Client: The target is a DUF2384 domain-containing protein: MTVRMVNERLGGYGVLKHAVNNSFDLALLAEKGIPKAAIQHLADSAGIDAREIIALLPVTPRNLLRYDETDLLSNVVSDHLIALADLFAVGTRVLGNEYFLDWLHREILALGNEKPIHYLRTHAGIDLVKTELGRMEHGIFA

The starting antibody Fv is: VH: QVQLVQSGAEVKKPGASVKVSCKAFGYTFTKYSIHWVRQAPGQGLEWVGWISDNGVNANYAQKFQGRVTMTRDTSISTAYMELSRLRSDDTAVYYCARSIFGNRGLAIWGQGTMVTVSS VL: DIQMTQSPSSVSASVGDRVTIACRASESIRNYLNWYQQRPGKAPQLLIYAASTLQSGVPSRFSGSGSGTDFTLTINSLQPEDFATYYCQQSQGFRFTFGGGTKLEIK

The predicted pose of the binder on its target:
């Protein structure tokens, strides 16, 4: 996990209102909750429509419409958003921004001939996709 | 007015190296990968490789592995392809190109750079 | 690498004719197939991406079809500016490959 990149993808201090320098800080943020505004920052940094990010979160779009931008997301939603930010940091490091975004929407044989983005609603699915990115990093570019 | 403008023609001897530049205009350079495609006189298009939008990764066609290096300089919105140990069959026009997005269609092409390798 | 086989290598036709160009991939590339036109002395131009989607500014007389391994470019009612070389290209993998090209000539 690249803490600096996760922090930046979620909007940095200006959005999170807490210093994020290590994994301990991220754990505390997940427990306390992350502002709703971090969703749009993650979407912008990844070049993904915010509605696609929201569809991956354990919250309904209707319920989320009741939040102001500074309202804190639940700890379950916040923890998942951090996991998504970490995955996106890894994918960008391995493939670059443009290719990673395209890759997320392509059917991948090693992932059961499914689009990687379809696995991202759960931590187990995020871990599966991160593992595949790790194989690509050592197999394709070696 | 999105465009890619390449450096001028080059004449090289076998065994030398060439570095072709490709300067981007009219779009956010760091959002897109750059591809390189060559075409020998009277022949078809041949993909040489690409460099990712953030410059961390490049991938080359097998026949160029070990002889080609692709780089980019974001401060001047310029991509480079360097081909070493040149042979006469490397004589070609070298194009840079940008995709629509990701690995989908190469929509923007440079004007091409003729590289001639002769003894 | 995925090999792309294009046929025919050349075709002679008249203005107003309908021409069909075939492209076959050595393995399934789903719809990740692009078509390019190259006029003499010019850089290639993207015509079609994702097998069947026309690039902006491309006349509707051009169409693409196919999926998996077999793809077709069709040009209806040829115009004088359509006499050029056409290339297919796969973008399924990390390494792109072009077909050998089809030269479309007058008569």
């Amino acid at each position: 996990m690249t803490v600096r990149m996760v922090n930046e993808r979620l909007g940095g201090y200006g959005v999170l209102k807490h210093a994020v320098n290590n994994s301990f800080d991220l754990a505390l943020l997940a427990e306390k909750g992350i502002p709703k505004a971090a969703i749009q920052h993650l979407a912008d940094s990844a070049g993904i429509d915010a509605r696609e990010i929201i569809a991956l979160l354990p919250v309904t779009p209707r319920n989320l419409l009741r939040y102001d931008e500074t309202d804190l997301l639940s700890n379950v939603v916040s923890d998942h958003l951090i996991a998504l930010a970490d995955l996106f940091a890894v994918g960008t490091r391995v493939l670059g921004n443009e290719y990673f975004l395209d890759w997320l929407h392509r059917e991948i044989l090693a992932l059961g001939n499914e689009k990687p983005i379809h696995y991202l609603r759960t931590h187990a699915g995020i871990d599966l996709v991160k593992t595949e990115l790790g194989r690509m990093e050592h197999g394709i570019f070696a | 007015q999105v465009q890619l403008v390449q450096s001028g023609a080059e004449v090289k001897k076998p065994g030398a190296s060439v570095k072709v530049s490709c300067k981007a205009f009219g779009y956010t350079f760091t959002k897109y990968s750059i591809h390189w495609v060559r075409q020998a006189p009277g022949q078809g298009l041949e993909w040489v490789g690409w460099i990712s939008d953030n410059g961390v990764n490049a991938n080359y066609a097998q026949k160029f592995q070990g002889r080609v290096t692709m780089t980019r300089d974001t401060s001047i919105s310029t991509a480079y392809m360097e081909l070493s140990r040149l042979r006469s069959d490397d004589t070609a026009v070298y194009y840079c190109a940008r995709s629509i997005f990701g690995n989908r269609g190469l929509a923007i092409w440079g004007q091409g750079t003729m590289v001639t390798v002769s003894s | 690498d995925i090999q792309m086989t294009q046929s025919p290598s050349s075709v002679s036709a008249s203005v107003g004719d309908r021409v069909t160009i075939a492209c076959r991939a050595s393995e399934s590339i789903r719809n990740y197939l692009n078509w390019y036109q190259q006029r003499p002395g010019k850089a290639p131009q993207l015509l079609i991406y994702a097998a069947s989607t026309l690039q902006s500014g491309v006349p509707s007389r051009f169409s693409g079809s196919g999926s998996g391994t077999d793809f077709t470019l069709t040009i209806n009612s040829l115009q004088p500016e359509d006499f050029a070389t056409y290339y297919c290209q796969q973008s399924q993998g990390f390494r792109f490959t072009f077909g050998g090209g089809t030269k479309l000539e007058i008569k």

Consultant: All the structures and binding changes here come from computation, not measurement.

Client: Numbering sequentially along the heavy chain (HC) and light chain (LC), the first trial is LC S91D. Is this variant predicted to be the better binder?

Consultant: Yes, predicted far better, and it becomes the running best. Serine and aspartate both hydrogen-bond through their backbone to target R106, but aspartate adds a negative charge that probably suits the arginine. HC G102 also gains a backbone bond to R106, although some HC contacts with target E98 and Y99 drop away.

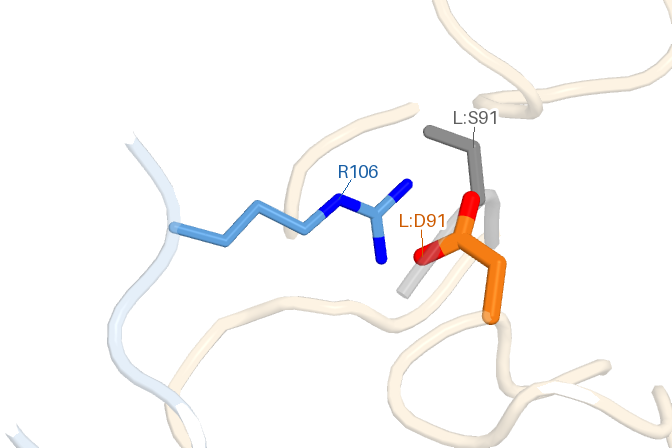
LC S91D beside target R106, with the old side chain gray, the new one orange and the target blue. Here and below, any dashes link polar atoms that lie close in one sampled model; the text goes by what most predictions agree on, which may be fewer bonds.

Client: Does the HC D53S variant still hold onto the target as well as before?

Consultant: No, it is predicted to hold on far less well. HC D53 lies against target G96, N97 and E98 and hydrogen-bonds to the backbone of N97 and E98. The serine variant cannot be placed reliably, so I can only infer that the carboxylate anchors this stretch.

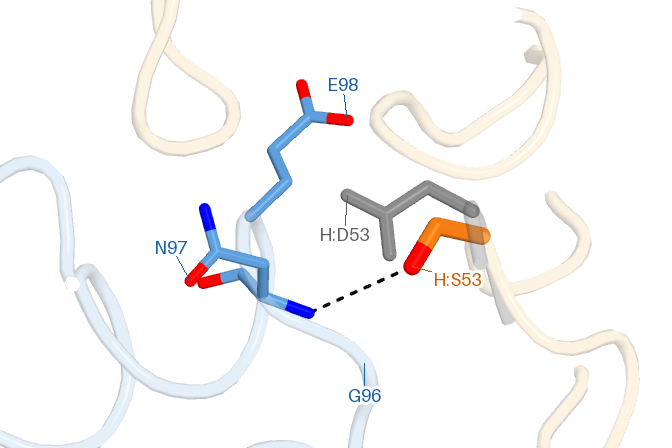
HC D53S with target G96, N97 and E98.

Client: Tell me whether HC R104Q leaves binding better or worse than the running best.

Consultant: Worse, by prediction. The arginine forms a salt bridge with target D102, whereas glutamine only grazes it, and HC G102 loses its bond to target R106. Extra packing on target E98 and Y99 does not compensate. The salt bridge seems worth having even with the positive R106 nearby.

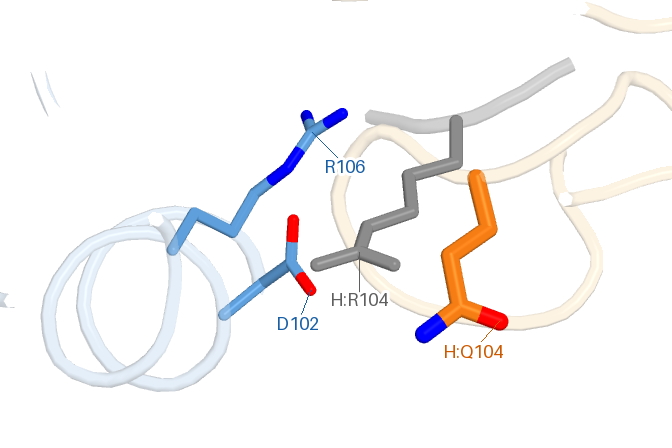
HC R104Q with target D102 and R106.

Client: Is LC Y32W predicted to give the better binder?

Consultant: No, predicted far worse. The tyrosine rests against target R106 and hydrogen-bonds to both the backbone and side chain of target E107. No dependable model of the complex emerges with tryptophan, which is bulkier and, lacking the hydroxyl, may be unable to reproduce those bonds.

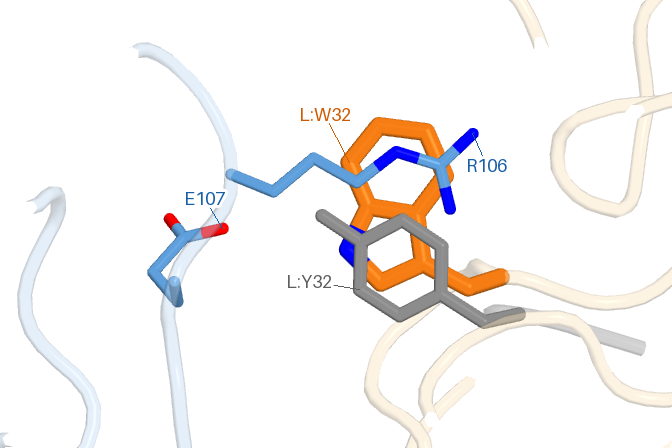
LC Y32W with target R106 and E107.

Client: With HC N57L, does the antibody hold on as well as before?

Consultant: No, its computed hold is much weaker. The asparagine sits against target V94 and hydrogen-bonds to its backbone. Leucine is similar in size, but its side chain cannot make that bond. This is a plausible cause, though how the variant would sit is uncertain.

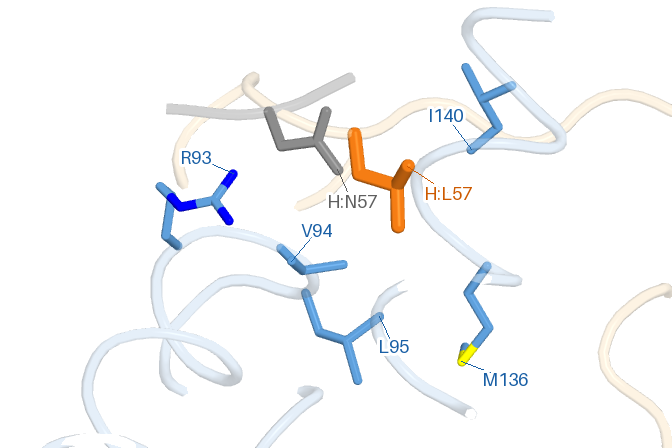
HC N57L with target R93, V94, L95, M136 and I140.

Client: Does LC R30N leave binding better or worse than the running best?

Consultant: Better, as predicted, so it is carried forward with LC S91D. The arginine leans on target E107 and forms a salt bridge with it. Asparagine instead hydrogen-bonds to the E107 backbone and to target N113. A short amide apparently fits this loop better than a long, flexible charged side chain.

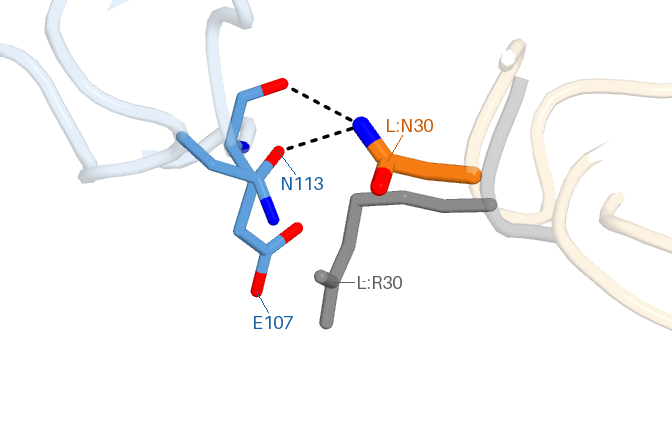
LC R30N with target E107 and N113.

Client: Is the HC R104F variant expected to be the better binder?

Consultant: No, it is expected to be far worse. The ring packs against target Y99, D102 and R106, but the salt bridge to D102 disappears, as do the backbone bonds from HC G102 to target E98 and R106. As with glutamine, added packing seems a poor exchange for these polar contacts.

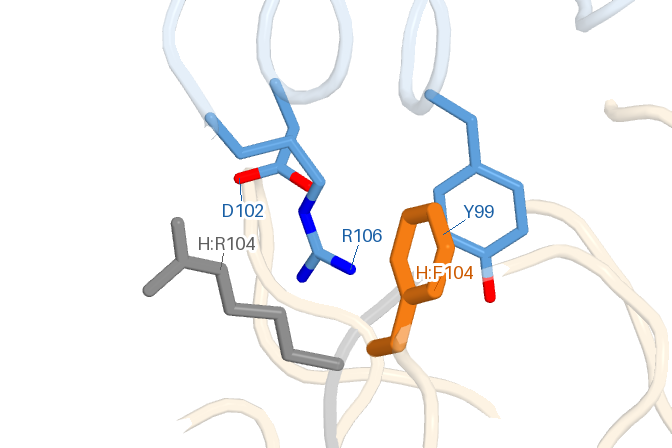
HC R104F with target Y99, D102 and R106.

Client: Does the LC R95T variant still hold on as well?

Consultant: Yes, and even better in the prediction, so the mutation joins the running best. The arginine only brushes target F141, and threonine makes no lasting contact with the target. The benefit may be indirect: LC F96 now packs against target Y99 and HC F101 against target D102, although HC N103 loses a backbone bond to target E98.

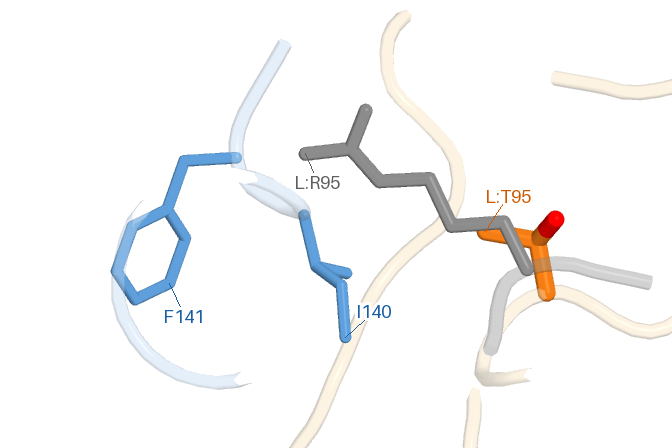
LC R95T with target I140 and F141.

Client: Tell me whether LC G93L makes binding better or worse.

Consultant: Far worse, as modelled. The glycine backbone hydrogen-bonds to target Y99, which leucine hardly touches. LC N30 also loses its bond to the backbone of target E107, and several HC contacts shift. There may be no room for a large side chain here without disturbing the fit.

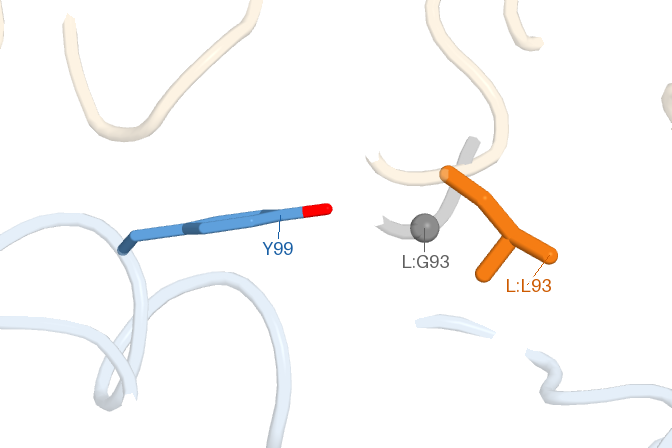
LC G93L with target Y99.

Client: Is LC Y32F predicted to improve on the running best?

Consultant: No, predicted much worse. Phenylalanine keeps the packing against target R106 but loses the hydrogen bonds to target E107. Since only the hydroxyl is removed, this points to that group as important, in keeping with the tryptophan result.

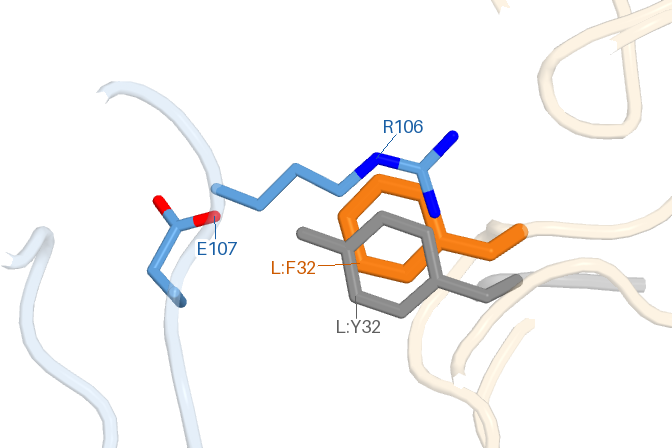
LC Y32F with target R106 and E107.

Client: Does HC D53E preserve the hold on the target?

Consultant: No, the predicted hold is far weaker. Glutamate keeps the bond to the backbone of target N97 but loses the one to target E98, and its charge comes close to that acidic residue. HC N54 also loses its bond to target T92. Taken with the serine result, this suggests the position needs both the charge and the short reach of aspartate.

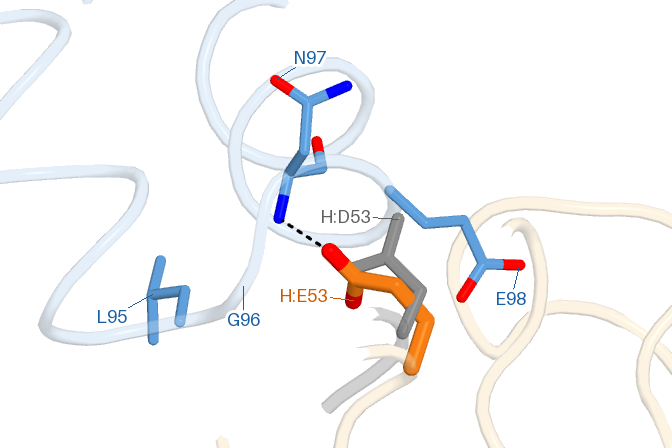
HC D53E with target L95, G96, N97 and E98.

Client: Is binding better or worse with HC W50Y?

Consultant: Far worse, by computation. Tryptophan packs against target L95, while tyrosine only skims L95 and target Y99. The hydrogen bond from HC S33 to target E98 goes too, as does a salt bridge that LC D91 makes with target R106 in the running best. The larger ring probably helps seat the wider interface.

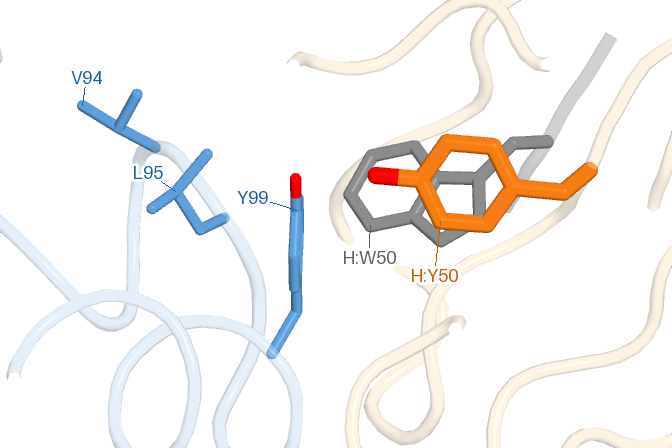
HC W50Y with target V94, L95 and Y99.

Client: Is the HC S52D variant predicted to bind better?

Consultant: No, predicted far worse. The serine makes only light contact with target L95 and G96, and the variant yields no trustworthy bound structure, so the contacts do not explain the drop. A larger, negative side chain next to HC D53 may be hard to accommodate.

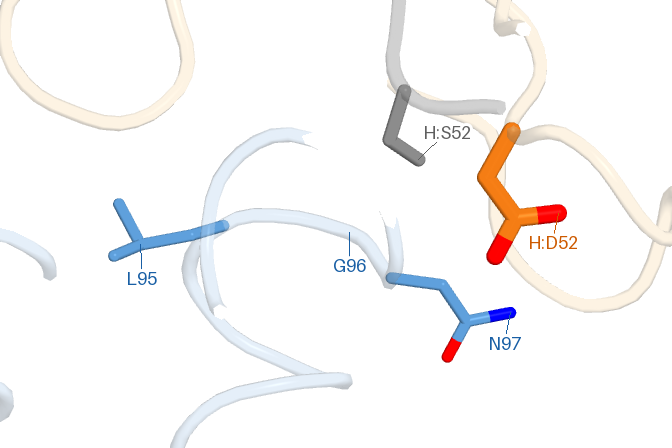
HC S52D with target L95, G96 and N97.

Client: Does the HC N57P variant hold on as well as the running best?

Consultant: No, it is modelled to hold on less well. Proline packs against target V94 and L95 but gives up the bond to the V94 backbone. Nearby, HC N54 loses its bond to target T92, and HC V56 its packing on target R93. Like leucine, it suggests that a nonpolar side chain cannot replace this amide.

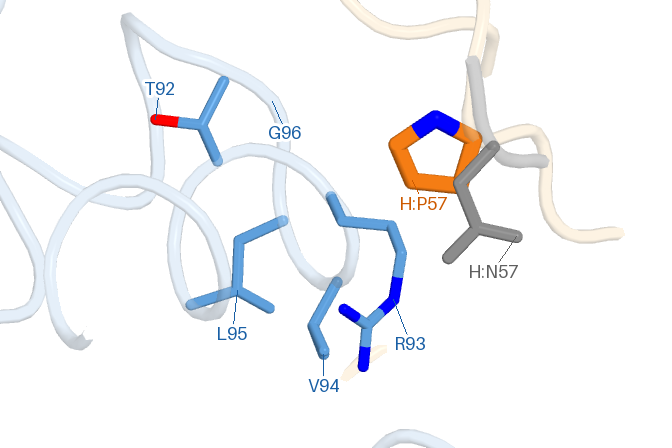
HC N57P with target T92, R93, V94, L95 and G96.

Client: Tell me whether HC S99F leaves binding better or worse.

Consultant: Much worse, in the prediction. The serine hydrogen-bonds to target E98, whereas phenylalanine scarcely meets it. Packing shifts elsewhere, with HC W50 leaving target L95 for Y99 and F141. A small hydroxyl probably suits the glutamate better than a bulky ring does.

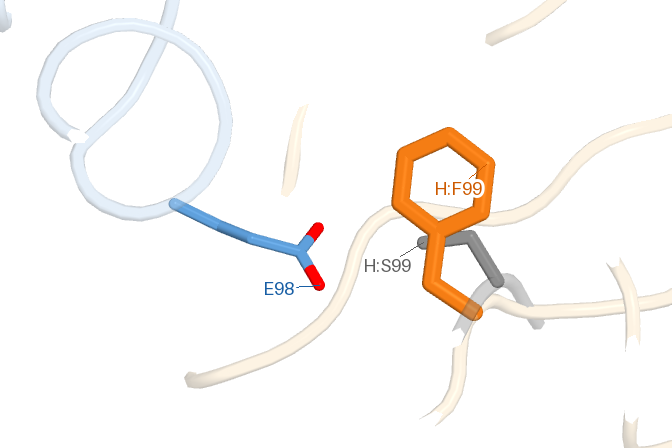
HC S99F with target E98.

Client: Is HC G102N predicted to make the better binder?

Consultant: No, predicted far worse. The glycine backbone hydrogen-bonds to target E98 and R106. Asparagine makes only glancing contact with target E98, L101 and D102, and HC F101 stops packing against D102. Having no side chain likely lets this loop bring its backbone close to the target.

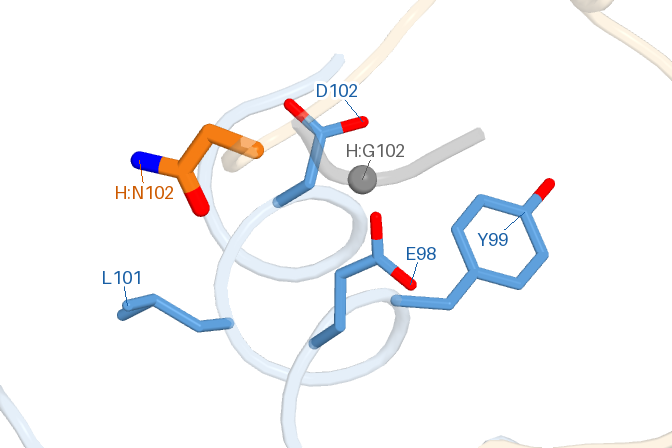
HC G102N with target E98, Y99, L101 and D102.

Client: Which design ranks highest overall?

Consultant: The one carrying LC S91D, LC R30N and LC R95T, which has a confidently modelled interface and is predicted to bind far better than the start: VH: QVQLVQSGAEVKKPGASVKVSCKAFGYTFTKYSIHWVRQAPGQGLEWVGWISDNGVNANYAQKFQGRVTMTRDTSISTAYMELSRLRSDDTAVYYCARSIFGNRGLAIWGQGTMVTVSS VL: DIQMTQSPSSVSASVGDRVTIACRASESINNYLNWYQQRPGKAPQLLIYAASTLQSGVPSRFSGSGSGTDFTLTINSLQPEDFATYYCQQDQGFTFTFGGGTKLEIK

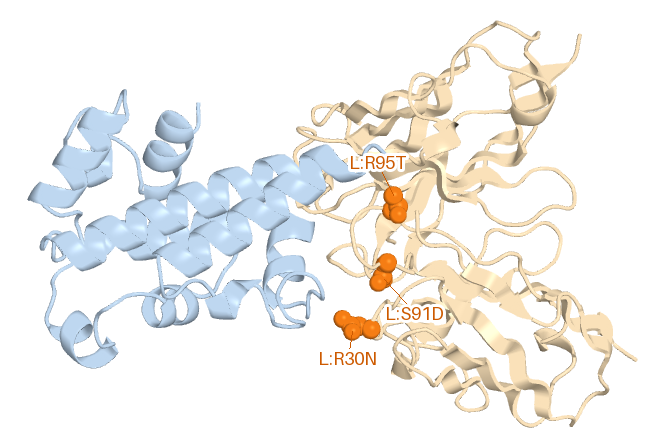
The whole final complex, with the target pale blue, the binder pale orange and the side chains that differ from the start as orange spheres.

Client: What does this target want from a binder?

Consultant: The predictions favor closely fitted polar contacts along the target's largely helical stretch from T92 to D102. That means aspartate at HC 53 and asparagine at HC 57 to bond with the target backbone, serine at HC 99 for target E98, and arginine at HC 104 for target D102. Tryptophan is preferred at HC 50, against target L95. HC F101, LC F94 and LC F96 add aromatic packing, though no trial tests them.

At the target loop bearing R106, E107 and N113, the models favor aspartate at LC 91, tyrosine with its hydroxyl at LC 32, and a short amide at LC 30. At LC 95, which has little target contact, they prefer threonine to arginine.

They argue against adding bulk at HC G102, LC G93, HC S52 or HC S99, and against trading hydrogen bonds for nonpolar packing. Even conservative mutations such as HC D53E, HC W50Y and LC Y32F carry large predicted costs, so match each side chain's length and bonding groups as well as its chemical class.